# Side-chain substitutions in a nanobody against a HEAT repeat protein

The target is a HEAT repeat domain-containing protein from Zetaproteobacteria, and the sequence used may be a single domain of it. The site comprises several helices, adjoining loops and the extended N-terminal segment.

Target sequence: MKRLPGALMTDDDSQSSHAGFLLTVLADKDEDACLRENAAVYLGHMDDPMILAALICLASDADQYDRLLERCGNAIAETWDRNRDFDIRPVIDQVTEPAREAIRGWLNSK

Starting nanobody (VHH): QVQLVESGGGLVQAGDSLTLSCAASGRISRNLYVGWFRQHPGKEREFVASILWSVGLPYYADSVKGRFTISRDDVKNMVYLQMNSLKPEDTAVYYCAAIDLSDVSDWLTPEFYWGQGTQVTVSS

The two are predicted to dock like this:
Amino acid sequence: MKRLPGALMTDDDSQSSHAGFLLTVLADKDEDACLRENAAVYLGHMDDPMILAALICLASDADQYDRLLERCGNAIAETWDRNRDFDIRPVIDQVTEPAREAIRGWLNSK
Amino acid sequence: QVQLVESGGGLVQAGDSLTLSCAASGRISRNLYVGWFRQHPGKEREFVASILWSVGLPYYADSVKGRFTISRDDVKNMVYLQMNSLKPEDTAVYYCAAIDLSDVSDWLTPEFYWGQGTQVTVSS
């Protein structure tokens, strides 16, 4: 049994609630758009590989609305920029256009 | 619905290399997140490396960066962990684990599908 969202891969605490709550808000298509978009922003401040994977999965989902996809793209780019410890190019190639544009915009503004 | 079988463990000497394999079967989606974990004697399992299937995006624990490489083979549904420059501290049971990130409920209460583990022993 391994870790929950946020600290899921690297935390011994099996009941971390903060990252799990944000992931629940982000994933809920019926949730308030501002709350979902804010959840993506906060998740982009976390250094957890499963959170990053979840953001990439959502950013690749063409059924999500553009503003949310842009926020996911920004979160992915911000995560990458902190440590530069993975190759972002395959991610750029896979994600939806709104997320891709957000990633490119982030990279160009740095 | 995903089943995982590890192989490739064994006894090696410090400085040697070893490749672990994880065969995945059952329902394999492009949003599959696969990881390698290890458990030292008397300790909790710890994260080693992971890969997001769709983009092949790897991630590594600090203790193995530069020595271990994770990869996947889409045709064979295999995940590999290439372990170079092995140290006695790498001695552990290595587990392959996976979670399908397509299912939102797995994000809230993630339940990994686990393999049975393969022993790696690195002697001095």

All structures and binding effects here are computed predictions, with no experimental measurement behind them. Residues are numbered sequentially along each chain, without an antibody numbering scheme. Each round makes one substitution in the nanobody and compares it with the current lead, initially the starting design.

1. Changing Trp107 to Phe in CDR3 makes the nanobody less likely to bind, by the model. The tryptophan lies against the target's Leu23, Ala27 and Ala54, spanning two helices. Phenylalanine keeps Ala54 but otherwise turns to Met50, Ala53 and Cys57, and the binder settles differently, with its Tyr33 and Leu101 leaving Ala53. The smaller ring seems unable to bridge the same gap.

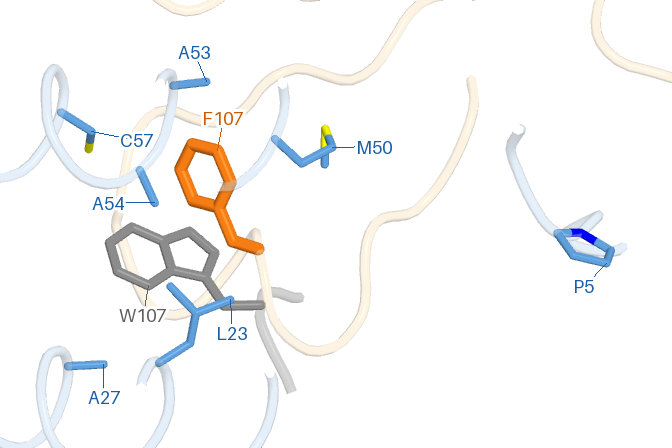
Trp107 to Phe near target Leu23, Ala27, Met50 and Ala54, with the old side chain gray, the new one orange and target residues blue. Here and below, any dashes link polar atoms that lie close in one sampled model; a bond that most other predictions lack is treated as absent in the text.

2. With Ser54 to Gln in CDR2, the predicted likelihood of binding falls. Both residues hydrogen-bond to the target's Gln94, and glutamine also rests against it. The contacts do not explain the decline, though a longer, more flexible side chain may cost more to hold in place.

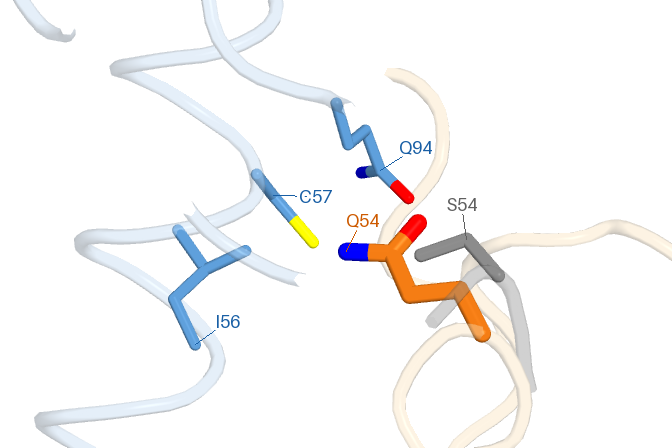
Ser54 to Gln, with target Ile56, Cys57 and Gln94.

3. Trp107 to Arg is far less likely to bind, by the model, which finds no reliable placement for the variant. A flexible, charged side chain probably cannot replace a broad ring against the target's nonpolar Leu23, Ala27 and Ala54.

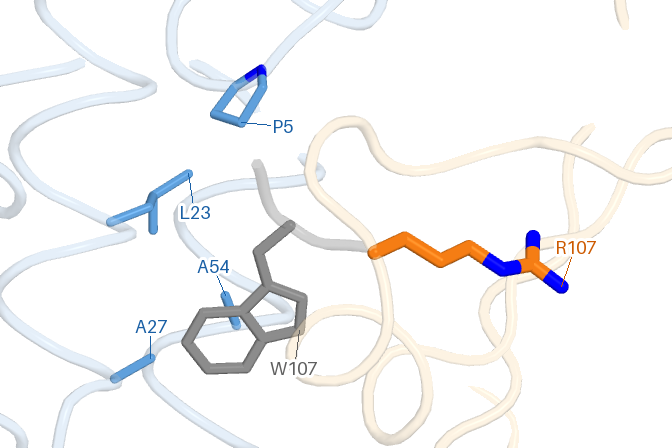
Trp107 to Arg, overlaid on the lead's pose, with target Leu23, Ala27 and Ala54.

4. Replacing the binder's Leu52 with His in CDR2 sharply lowers the modelled chance of binding. Leucine sits against Ala53 and Ile56 on a target helix, whereas the variant cannot be positioned with confidence. That surface offers little to satisfy the nitrogens of an imidazole ring, which may be the cause.

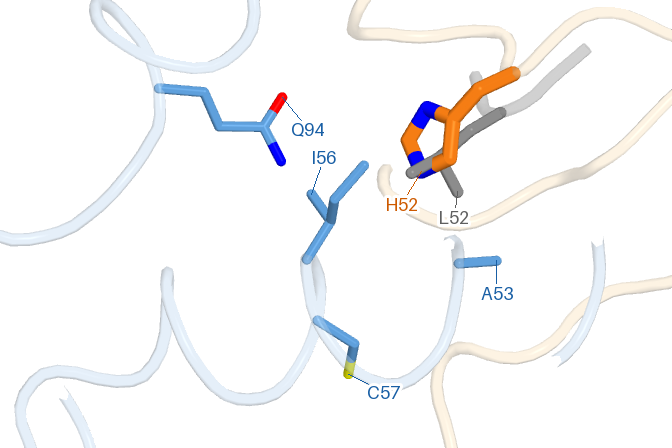
Binder Leu52 to His, with target Ala53, Ile56, Cys57 and Gln94.

5. Ser50 to Asp, also in CDR2, makes predicted binding much less likely. Serine only grazes the target's Pro49, yet with aspartate the model reaches no dependable complex. So slight a contact explains little, although a carboxylate could be hard to accommodate here.

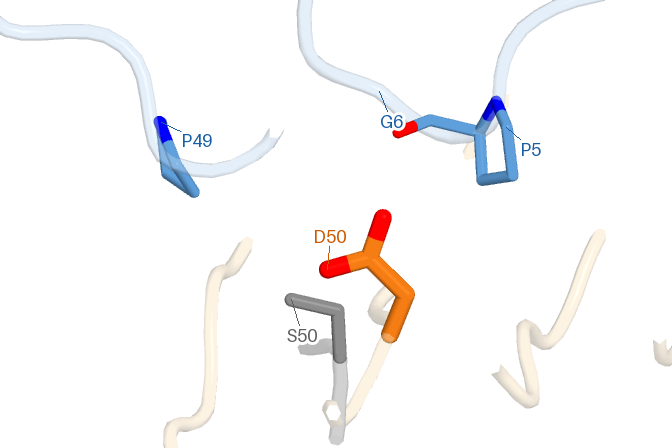
Ser50 to Asp, with target Pro5, Gly6 and Pro49.

6. Leu108 to Val in CDR3 is more likely to bind, by the model, and becomes the current lead. Leucine merely brushes the target's Gly20 and Thr24. Valine nestles against Leu23, and the binder's Trp107 now reaches target Leu26. The shorter side chain may let the loop sit closer to this helix.

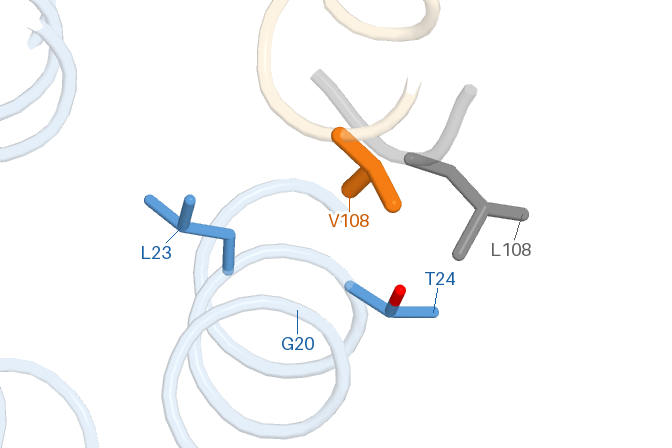
Leu108 to Val, with target Gly20, Leu23 and Thr24.

7. Ser105 to Thr in CDR3 raises the predicted likelihood of binding and is carried forward. Serine has no lasting contact, and threonine only skims the target's Thr24. The larger change is at the binder's Trp107, which trades Leu26 and Ala27 for Gly20 and Thr24, with a backbone hydrogen bond to the latter. The binder's Val104 also leaves Ala27. The β-branched threonine plausibly acts by shaping the loop.

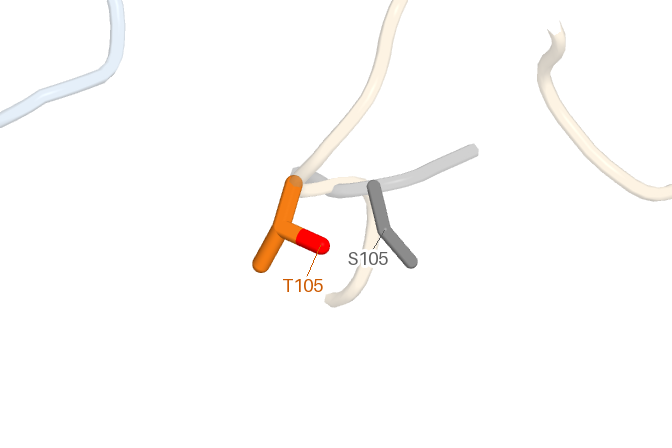
Ser105 to Thr, with no target residue near enough to be drawn.

8. The model rates Leu57 to His in CDR2 as much less likely to bind. Leucine contacts the target's Leu52 and Phe86, while the histidine variant has no trustworthy pose. A polar ring is presumably a poor partner for these hydrophobic side chains.

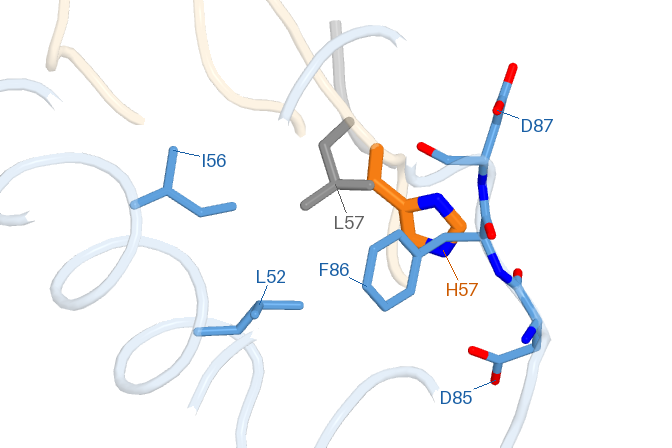
Leu57 to His, overlaid on the lead's pose, with target Leu52, Ile56 and Phe86.

9. Tyr33 to Leu in CDR1 gives a design more likely to bind, by the model, and it takes over as the current lead. Tyrosine touches the target's Met9, Pro49, Met50 and Ala53, of which leucine keeps Met50 and Ala53. The binder's Tyr59 gains contact with target Asp48 and Leu52 and hydrogen-bonds to the Asp48 backbone, although Trp107 loses its bond to Thr24. Removing the bulky ring may let CDR2 seat more snugly.

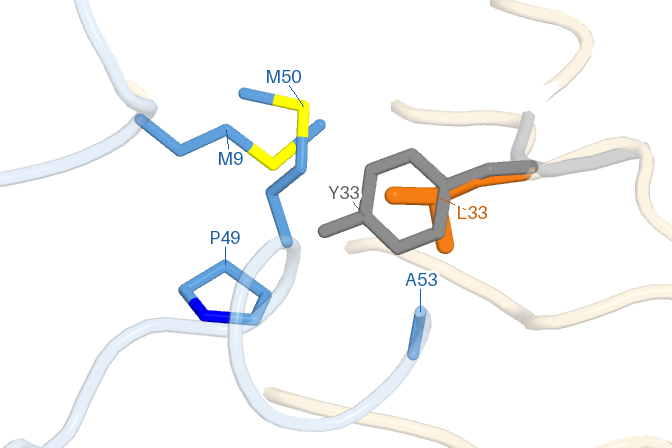
Tyr33 to Leu, with target Met9, Pro49, Met50 and Ala53.

10. After Phe112 to Val in CDR3, binding is predicted to be less likely. Phenylalanine leans on the target's Met50, and its main chain hydrogen-bonds to that of Leu4. Valine keeps neither interaction and makes only glancing contact with Lys2 and Leu4. It is probably too short to reach the methionine.

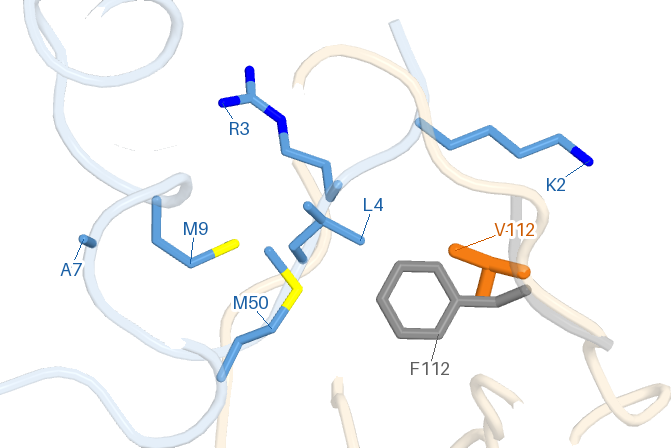
Phe112 to Val, with target Lys2, Leu4 and Met50.

11. Leu57 to Gly is far less likely to bind, by the model, and yields no credible complex. Glycine leaves nothing to cover the target's Leu52 and Phe86 and may also loosen CDR2. Together with the histidine result, this suggests that the position needs nonpolar bulk.

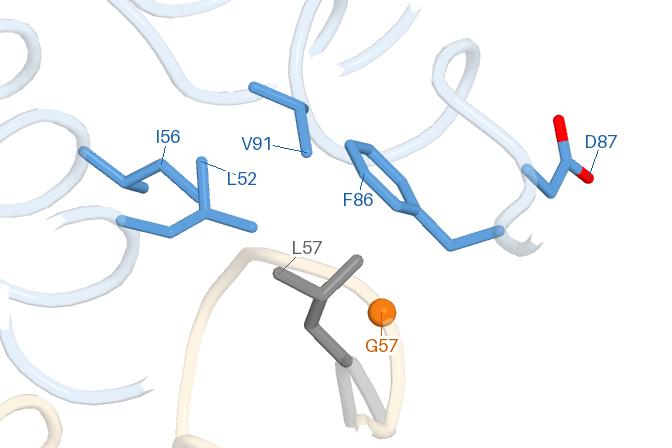
Leu57 to Gly, overlaid on the lead's pose, with target Leu52, Phe86 and Val91.

12. Phe112 to Trp leaves the modelled likelihood of binding essentially unchanged, and the lead keeps phenylalanine. Tryptophan retains the contact with the target's Met50 but lacks the main-chain bond to Leu4, and the binder's Leu101 parts from Met50. Set beside valine, this implies that a large side chain reaching Met50 matters more than the bond itself.

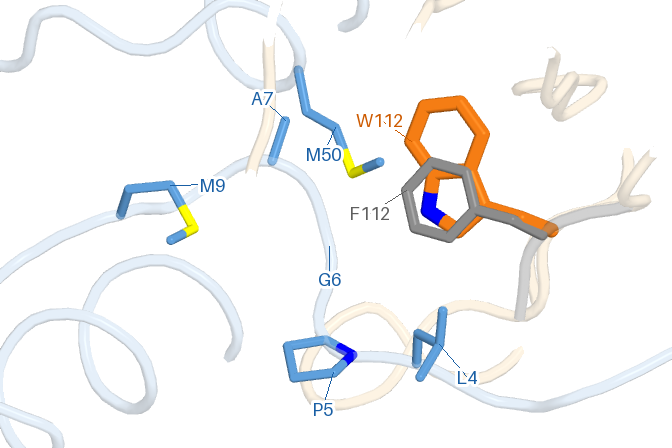
Phe112 to Trp, with target Leu4, Pro5 and Met50.

13. Changing the binder's Leu52 to Arg greatly reduces the predicted chance of binding. As with histidine, the model cannot settle on a complex. The target's Ala53 and Ile56 appear to need a compact hydrophobic partner, and arginine is both long and charged.

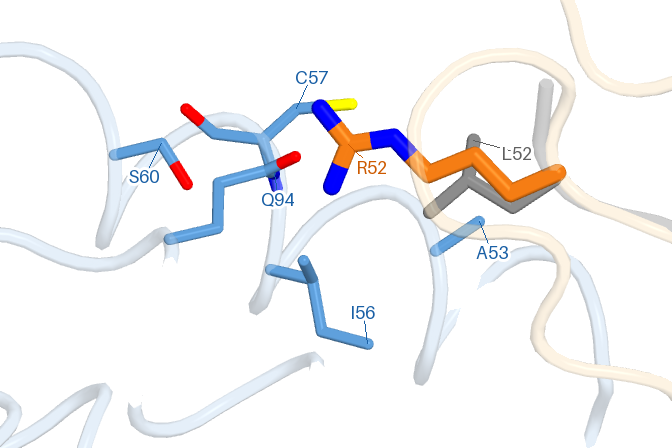
Binder Leu52 to Arg, overlaid on the lead's pose, with target Ala53, Ile56 and Ser60.

14. Pro110 to Met in CDR3 is less likely to bind, by the model. Proline rests on the target's Met50 and forms a main-chain hydrogen bond with Gly6. Methionine keeps Met50 and adds Ala7 but loses that bond, while the binder's Trp107 regains its bond to Thr24 and gives up a contact with Ala27. Proline's rigid ring may be what aligns the backbone with Gly6.

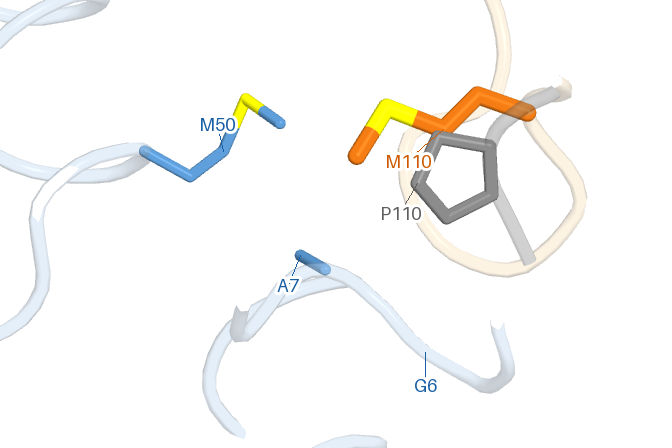
Pro110 to Met, with target Gly6, Ala7 and Met50.

15. For Phe112 to Pro, the predicted likelihood of binding drops steeply. Proline has no persistent target contact, so the interactions with Met50 and Leu4 both disappear. The nanobody also moves, separating its Phe47 from target Pro49 and its Tyr59 from the Asp48 backbone and Leu52. Proline lacks both an amide hydrogen and an aromatic ring, and probably distorts the base of CDR3.

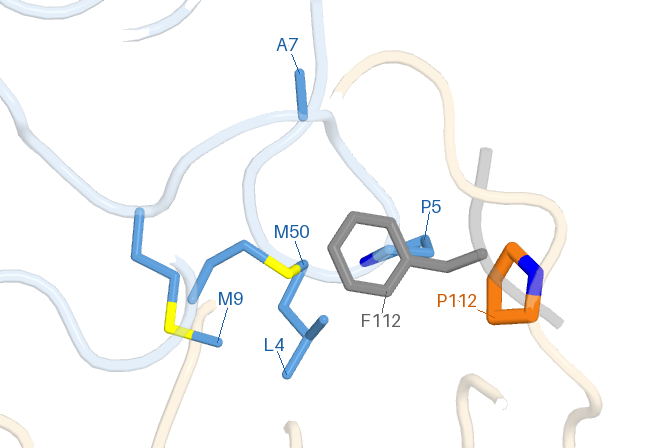
Phe112 to Pro, with target Leu4, Pro5 and Met50.

16. Leu101 to Ile in CDR3 is about as likely to bind as the current lead, by the model, and is not adopted. Both isomers cover the target's Met50, Ala53 and Cys57, and isoleucine also touches Ala54. This nonpolar patch seems to accept either branching pattern.

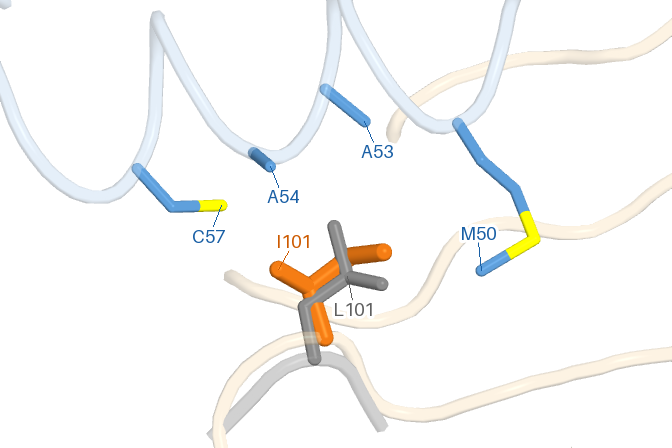
Leu101 to Ile, with target Met50, Ala53, Ala54 and Cys57.

17. Pro110 to Thr lowers the computed likelihood of binding. Threonine loses the main-chain bond to the target's Gly6 and scarcely reaches Met50, from which the binder's Leu101 also withdraws. Trp107 again exchanges Ala27 for the Thr24 bond. Since both replacements forfeit the bond to Gly6, proline's backbone geometry is the likeliest explanation.

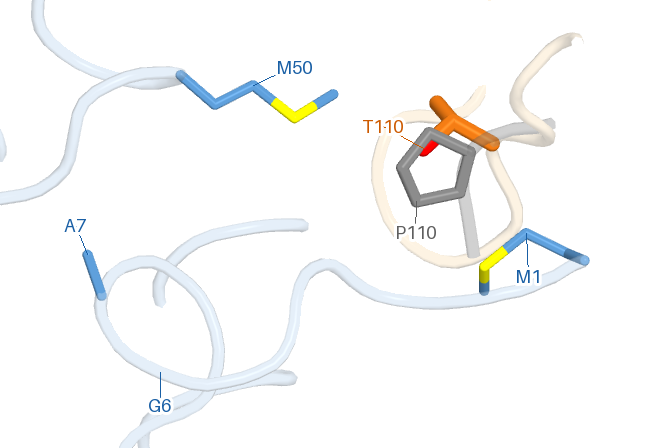
Pro110 to Thr, with target Gly6, Ala7 and Met50.

18. The model finds Ser50 to Ala far less likely to bind. A marginal contact with the target's Pro49 gives way to an equally faint one with Met9. More tellingly, the binder's Leu33 leaves Met50, and its Tyr59 loses Asp48, hydrogen bond included. Because aspartate also fares badly, the small, neutral hydroxyl may help organize the neighbouring binder residues, though no contact shows this directly.

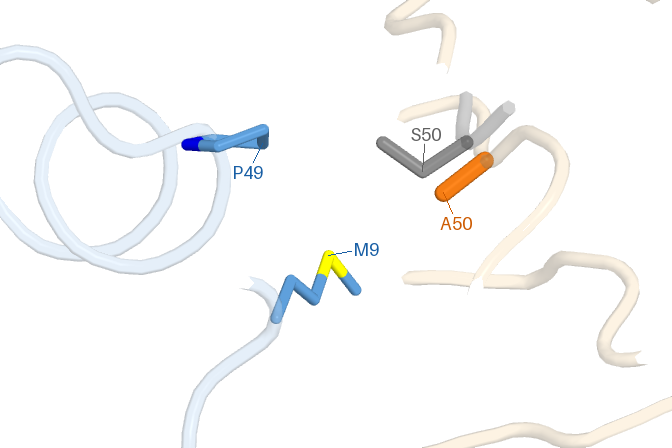
Ser50 to Ala, with target Met9 and Pro49.

The best design overall is the lead from round 9, which combines Leu108 to Val, Ser105 to Thr and Tyr33 to Leu. By the model it is far more likely to bind than the starting nanobody, and its interface is predicted with confidence.

Final sequence: QVQLVESGGGLVQAGDSLTLSCAASGRISRNLLVGWFRQHPGKEREFVASILWSVGLPYYADSVKGRFTISRDDVKNMVYLQMNSLKPEDTAVYYCAAIDLSDVTDWVTPEFYWGQGTQVTVSS

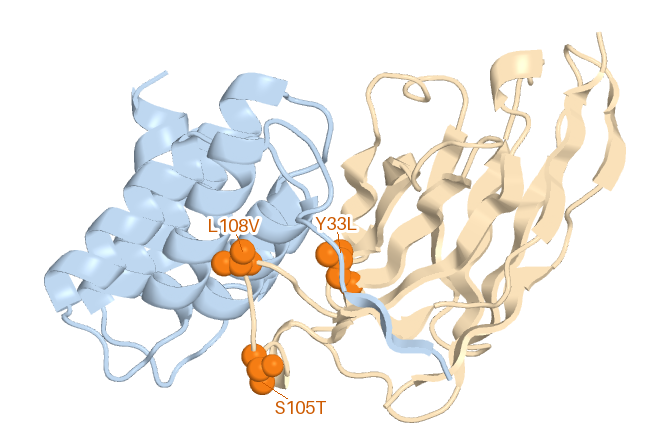
The final complex, with the target pale blue, the nanobody pale orange and the side chains that differ from the start as orange spheres.

Against this target, the predictions favor close hydrophobic coverage of the helix bearing Met50, Ala53, Ile56 and Cys57. The binder supplies it with aliphatic side chains: Leu33, Leu52, Ile99 and either leucine or isoleucine at 101. Its Trp107 bridges to the helix bearing Leu23, helped by a compact Val108 and by Thr105, and its Leu57 covers the target's Leu52 and Phe86. Along the target's N-terminal segment, the binder's Pro110, Phe112 and Trp114 make main-chain bonds to Gly6, Leu4 and Lys2, respectively. Proline is preferred at 110, and a large aromatic able to reach Met50 at 112.

Polar contacts complete the modelled interface, joining the binder's Ser54 to Gln94, its Tyr59 to the Asp48 backbone and its Lys65 to Asp85 through a salt bridge. Serine is the preferred residue among those tried at binder positions 50 and 54. The predictions argue against polar or charged side chains at binder positions 52, 57 and 107, against losing bulk at 57, 107 or 112, and against proline at 112. They also discourage removing a side chain's hydroxyl at 50, even though that residue hardly meets the target.